# Reading a minibinder's interface with an SH3 domain-containing protein

The target was an SH3 domain-containing protein from Hyphomicrobiales, possibly one domain of a longer chain. Its binding site was an exposed strand flanked by loops, with aromatic and acidic side chains close together.

Target sequence: MAILLGSLFGSASGSEHVERSGLPIPRFASVKSTPANVRAGPGIGYPLRWTFVRRHLPVEILAEYENWRRIRDADGEEGWMLGALLSGRRTALVAPWSAAKPVRLRSRSKPNSAVNAVVEPRVLVMVDTCVGVWCYVRAETSAGYVRQTRLWGVYPDEKF

Starting binder, 64 residues: MTFEYDPKTRIAFVRVPVSPIKLRVIRLGKNVTLEEGRELLEKALPKVRKKYGEDLEVSEVIKN

Co-folded model of the target and the binder:
């Protein structure tokens, strides 16, 4: 009984793992490692466009090519970066389109529940869970529920 | 900001801090020598400073 163990078993599951990971396009991810170069195309020969210098920034993955991912950031700029520089860990920016209006983090996933904290626009938060129109998020010194529409980094009605 | 040049690629460019989270990369020229890259920097620097900050200091990163 000879089964090719070669090295193996690489499995088609590598390829199937990519597909079966069920990771949809588009989807949000976050910057895992910095500095993280973003390029005009999917290869090291393509010109650099910018470099991220902060970890955990959310990006939206719009396409995949080999180990490269086409991403969009909160400013609407697009480029290609190595998938190894990205994580599936969910993060968001608080209201990056809104100038000067802080956002309330609430004690419950309900309107008019008590306010735990007020967070300035563009603050980076970790997103623990989303259900319905609410997400529970953590900033450096505070945490609470916020409506999904106040975050860049989650989709409408996304559940996780 | 940094002025960067790699003789292997022959590309001169700058990395400009445009926010606390991003460095913008601006290509000054390709297929140039280091000296040509420096001349291109000198010509571009007033416009870069006007757009991104008059107080920008330049440091050089020259690769081997």
């Amino acid at each position: 009984m000879a089964i090719l163990l070669g090295s193996l078993f690489g499995s088609a599951s590598g390829s199937e793992h990519v597909e079966r990971s069920g990771l949809p396009i588009p989807r949000f991810a976050s910057v895992k490692s910095t500095p993280a170069n973003v390029r005009a195309g999917p290869g090291i020969g393509y010109p650099l466009r910018w470099t991220f210098v902060r970890r955990h920034l959310p990006v939206e993955i719009l396409a995949e090519y080999e180990n490269w991912r086409r991403i969009r950031d909160a400013d609407g700029e697009e480029g290609w970066m190595l998938g190894a520089l990205l994580s599936g860990r969910r993060t968001a920016l608080v209201a990056p389109w809104s100038a000067a209006k802080p956002v309330r983090l609430r004690s419950r996933s309900k309107p008019n529940s008590a306010v735990n904290a007020v967070v300035e626009p563009r603050v980076l938060v970790m997103v623990d869970t989303c259900v319905g129109v609410w997400c529970y998020v953590r900033a450096e010194t505070s945490a609470g529920y916020v409506r999904q529409t106040r975050l860049w980094g989650v989709y409408p009605d996304e559940k996780f | 900001m940094t002025f960067e040049y790699d003789p292997k690629t022959r590309i001169a460019f700058v990395r400009v801090p445009v926010s606390p989270i991003k460095l913008r990369v601006i290509r000054l020229g390709k297929n140039v020598t280091l000296e040509e890259g420096r001349e291109l920097l000198e010509k571009a620097l007033p416009k870069v400073r006007k757009k991104y900050g008059e107080d920008l200091e330049v440091s050089e990163v020259i690769k081997n």

All structures and effects on binding here were a prediction model's presumably reasonable guesses, not measurements.

At the start, binder residues I21, L23 and V25 made backbone hydrogen bonds to target V53, T51 and R49, pairing the binder's third strand and the loop before it with the target's strand. Each mutant was built on the best design so far, the current lead, and compared with it. All swaps were in the binder.

## The paired strand and the acidic patch

The combined R15->Q, I21->V, R24->D and V25->T change was predicted to hurt binding badly. No reliable complex emerged, leaving only the old contacts as clues. Binder R24 had formed a salt bridge with target E77, which aspartate would probably repel, and V25 had rested against target L48, R49 and W50, where polar threonine may have fitted less well. The starting design remained the current lead.

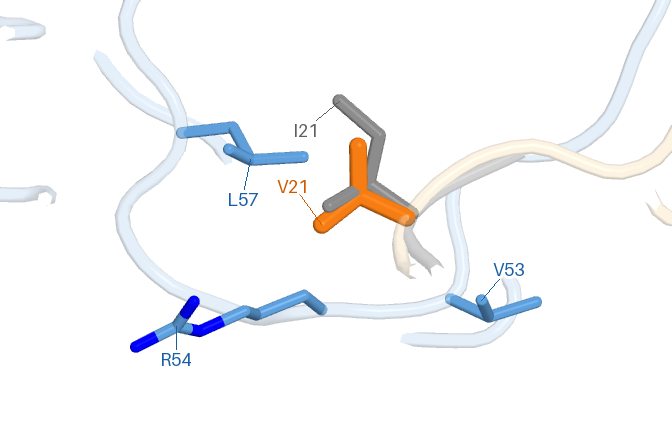
I21->V beside target V53, R54 and L57, with the old side chain gray, the new one orange and target residues blue. The close-ups each come from a single predicted structure, whose polar contacts are dashed; a bond that most other predictions lack is treated as absent in the text.

With I21->F and K22->E, the binder ranked far below the current lead in predicted binding. The mutant could not be placed with confidence. Binder K22 had lain against target W50 and F52 while forming salt bridges with D73, D75 and E77. Lysine suits such a spot, offering a greasy stem to the rings and a positive tip to the acids, so charge reversal was the likelier culprit.

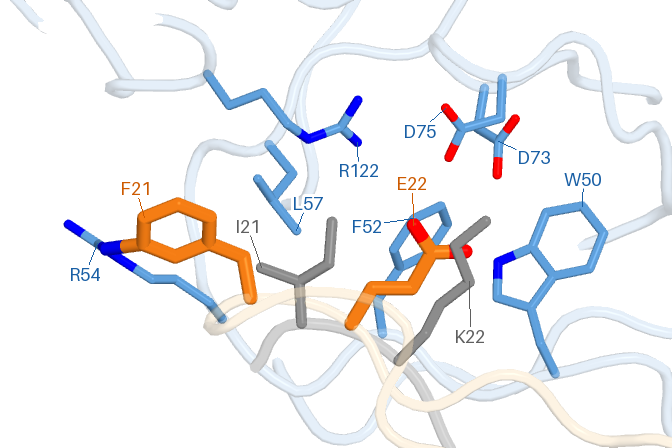
K22->E and I21->F among target W50, F52, R54, L57, D73, D75 and R122.

The computed affinity of the K22->N, L23->Y mutant came out far behind the current lead's. Its pose was uncertain, but short, neutral asparagine could not have kept lysine's salt bridges. Tyrosine also added bulk where binder L23 had touched target V53.

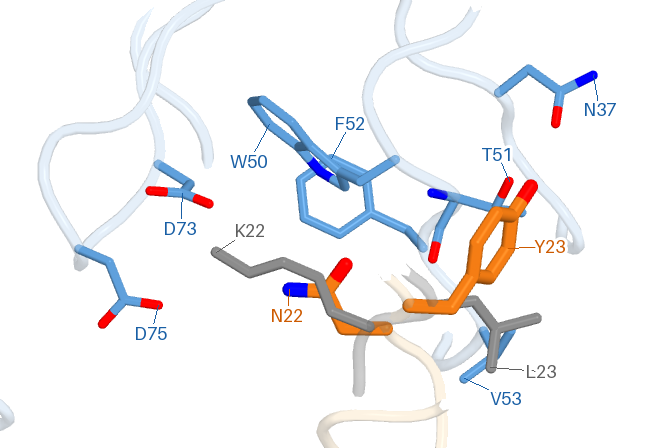
K22->N and L23->Y laid onto the earlier pose, near target W50, F52, V53, D73 and D75.

Against the target, the K22->T, R27->V form was predicted to perform far worse than the current lead. It had no dependable docked position. Binder R27 had only grazed target P47, so losing lysine's reach and charge seemed the better explanation.

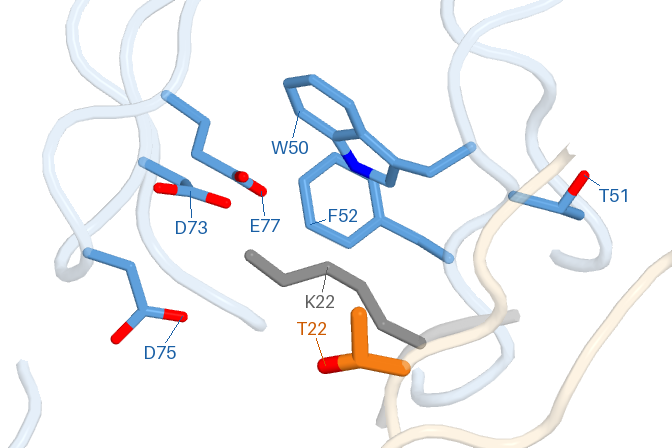
K22->T overlaid on the earlier pose, with target W50, F52, D73, D75 and E77.

## The strand and its flanking contacts

Modelled binding with R15->K and R27->D worsened. Binder R15, on the second strand, had hydrogen-bonded to target N37 and T51, whereas lysine only brushed T51. Position 27 stayed in faint contact with target P47. Arginine's branched head may have bridged partners that lysine could not, although neither swap was tested alone.

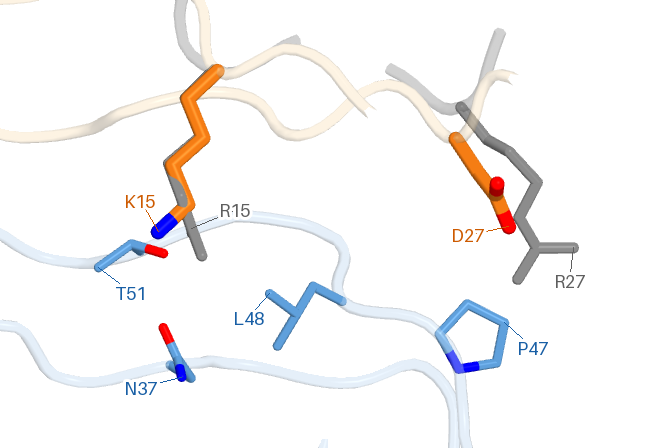
R15->K and R27->D with target N37, P47, L48 and T51.

For I21->L with L23->S, the predicted outcome was a loss of affinity. Leucine kept isoleucine's contacts with target V53, R54 and L57. Serine kept the backbone bond to target T51 but gave up the packing against V53. Binder R15 also lost its bond to target N37, and binder R24 came near the like-charged target R49. Any of these might have contributed.

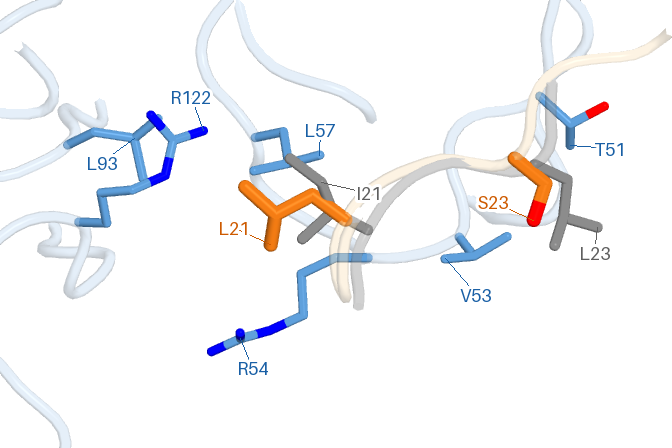
I21->L and L23->S near target T51, V53, R54 and L57.

Making R15->M, K22->H, V25->F and R27->I together hurt computed binding severely. No trustworthy pose resulted. Histidine, shorter than lysine and mostly uncharged, probably served the target's acids poorly, while phenylalanine may have crowded valine's place against target L48, R49 and W50.

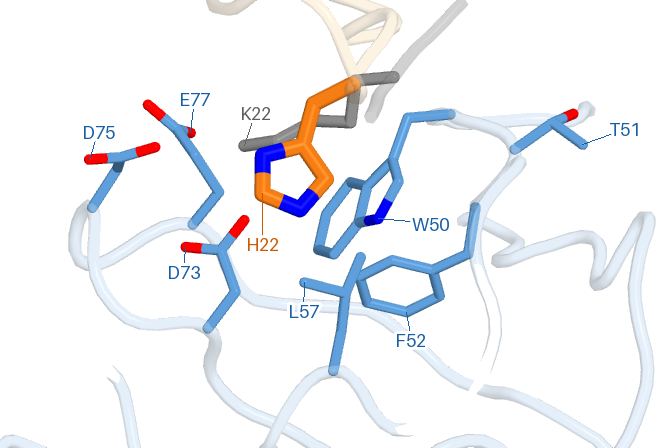
K22->H beside target W50, F52, D73, D75 and E77.

With F13->A, K22->I, L23->F and R27->E, the binder was expected to rank far below the current lead. Its placement was unresolved. Alanine removed the ring that had leaned on target L48, and isoleucine offered a hydrophobic surface at position 22 but nothing for the acids. The starting design still led.

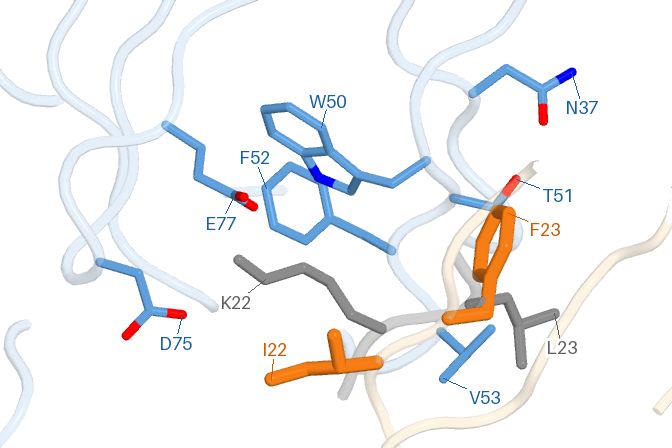
K22->I and L23->F superimposed on the earlier pose, near target W50, F52, V53, D75 and E77.

## The loop and the rim of the interface

The predicted affinity of the P7->K, I21->F, L23->T, D55->G mutant came out ahead of the current lead's. In the binder's loop, F21 kept the backbone bond to target V53 and the packing against R54 and L57, and also reached L93 and R122. A broad ring can cover both leucine and the flat face of arginine, making this the likeliest source of the gain, though it was not isolated.

Binder T23 retained only the backbone bond to target T51, and R15 lost its hydrogen bonds, so neither those bonds nor leucine's packing appeared indispensable. Positions 7 and 55 made no lasting contact. All four swaps were carried forward.

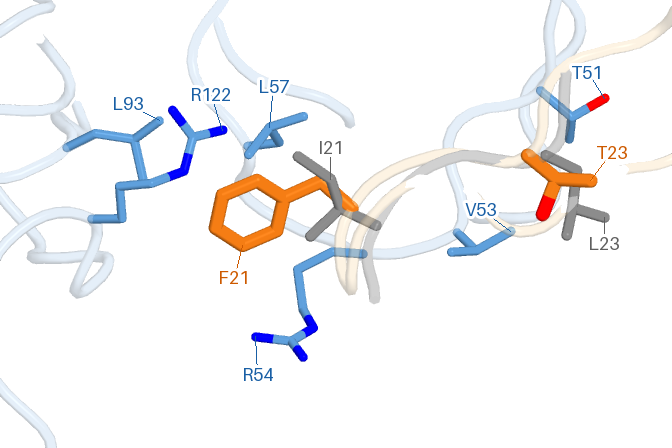
I21->F and L23->T with target T51, V53, R54, L57, L93 and R122.

Against the target, the V18->I, R27->E form performed about on a par with the current lead in the prediction. Position 18 stayed off the interface, and E27 skimmed target P47. Binder R15 gained a hydrogen bond to target T51, and binder R24 one to the backbone of target R49, without clear benefit. The swaps were not kept.

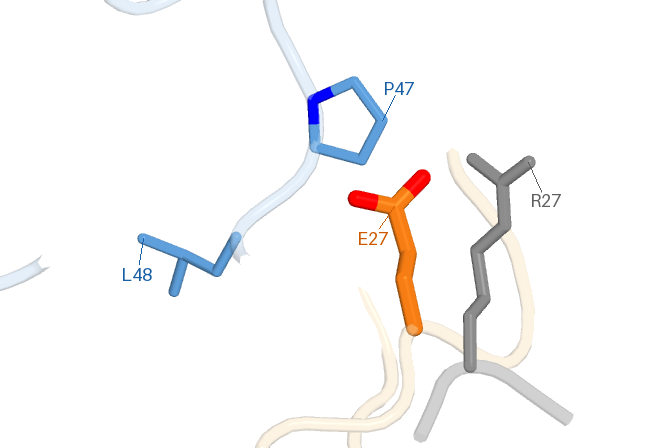
R27->E near target P47 and L48.

Predicted binding with F13->L and I62->V improved. Neither position touched the target consistently in the current lead or the mutant, so the contacts did not explain the gain. This mutant became the current lead.

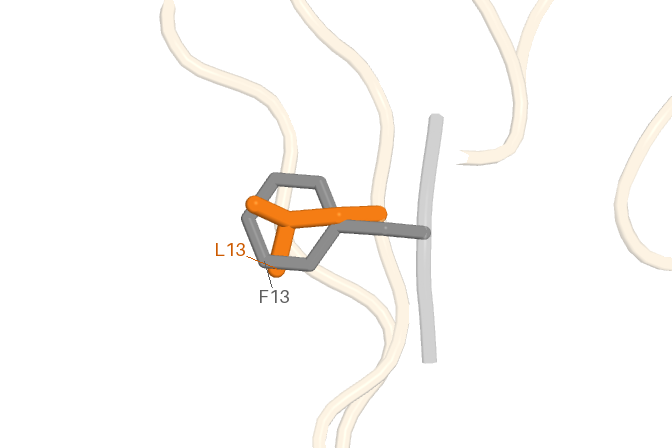
F13->L, with no target residue close enough to draw.

For V18->I and R27->E on this updated background, the predicted outcome was a gain of affinity. Position 18 again made no steady contact, and position 27 grazed target P47 before and after. Binder R24 gained the bond to the target R49 backbone, which may have helped, but that bond had also appeared when the pair was neutral. The effect seemed to depend on the surrounding sequence. Both swaps joined the current lead.

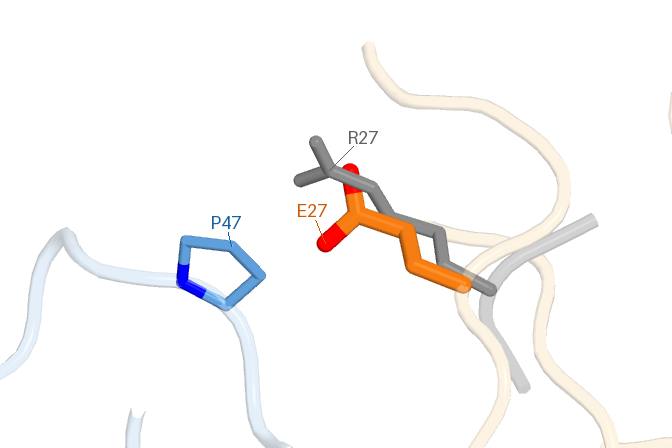
R27->E beside target P47.

## The strand's center and ends

The K22->Y plus V25->D change was computed to hurt binding greatly. There was no convincing bound arrangement. Tyrosine could not supply lysine's charge, and aspartate presumably paid a price for shedding water where valine had nestled against target L48 and W50.

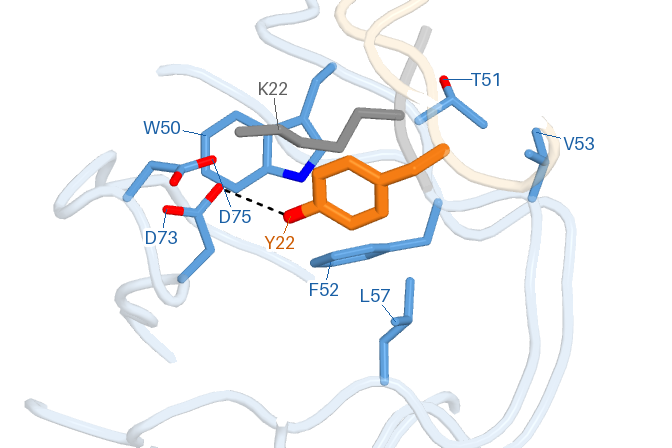
K22->Y among target W50, F52, D73 and D75.

With F21->L and E27->R, the binder fell far below the current lead in modelled affinity. Leucine held on to target V53, R54 and L57 but lost L93 and R122, while binder R27 made fuller contact with target P47. Since earlier leads had carried R27, losing the ring probably mattered more.

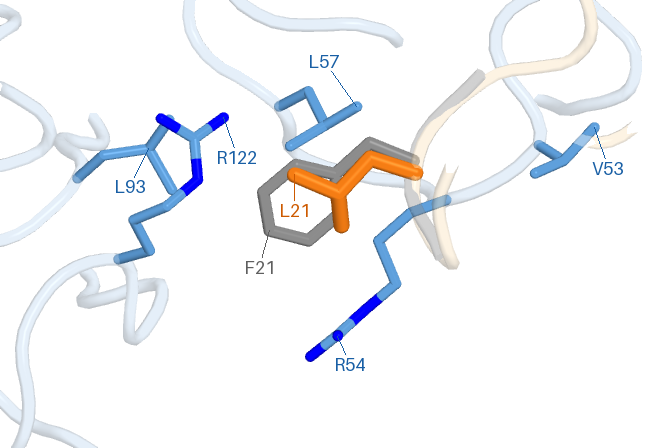
F21->L with target V53, R54, L57, L93 and R122.

The expected affinity of the K22->R, T23->S, V25->A, K30->R mutant came out far behind the current lead's. Although the swaps preserved charge, no reliable pose was found. Arginine may have fitted lysine's niche poorly, and alanine offered less packing surface than valine. Binder K30's hydrogen bond to the target G45 backbone may also have suffered.

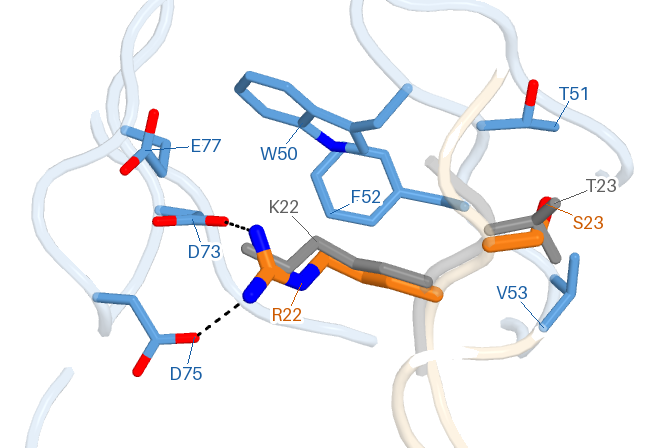
K22->R and T23->S near target W50, T51, F52, D73, D75 and E77.

Against the target, the L13->T, F21->D, E27->P, L28->P form was modelled to perform far worse than the current lead. Binder D21 formed salt bridges with target R54 and R122 and kept V53 and L57, but lost L93. Positions 13 and 27 lost their light contacts with target L48 and P47. The new charge pairs may not have replaced aromatic packing, or consecutive prolines may have strained the binder's third strand.

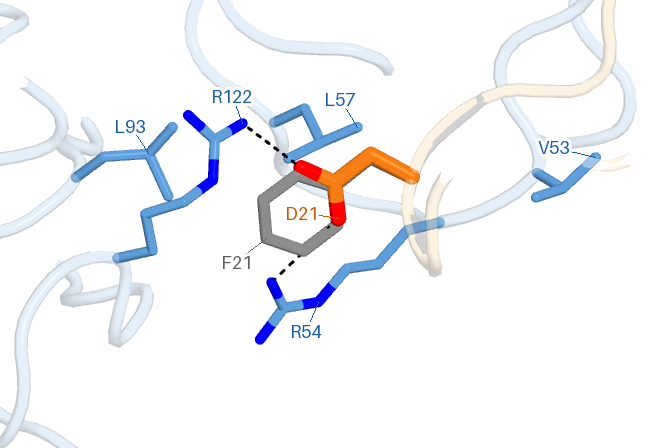
F21->D beside target V53, R54, L57, L93 and R122.

## The whole interface

The best design carried P7->K, F13->L, V18->I, I21->F, L23->T, R27->E, D55->G and I62->V. It was predicted to bind far better than the start, with a confidently modelled interface.

Final sequence: MTFEYDKKTRIALVRVPISPFKTRVIELGKNVTLEEGRELLEKALPKVRKKYGEGLEVSEVVKN

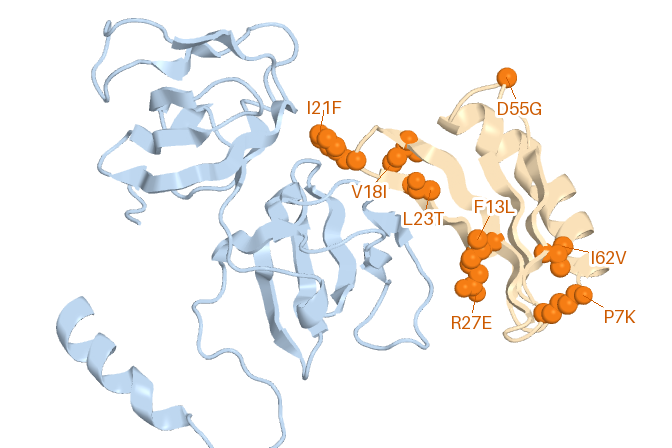
The final complex, with the target pale blue, the binder pale orange and side chains that differ from the start as orange spheres.

The predictions favored backbone pairing from binder positions 21, 23 and 25 to target V53, T51 and R49. Along that stretch, they preferred phenylalanine at 21 to reach target L93 and R122, lysine at 22 to cross W50 and F52 toward the acids, and compact, hydrophobic valine at 25. Threonine sufficed at 23. Binder R24 added a salt bridge to target E77, and it and binder K30 hydrogen-bonded to the target backbone.

They argued against replacing binder K22, even with arginine, changing the size or polarity of V25, or giving up the F21 ring, and probably against an acid at 24 or prolines in the strand. Each of those warnings was inferred from mutants carrying more than one swap.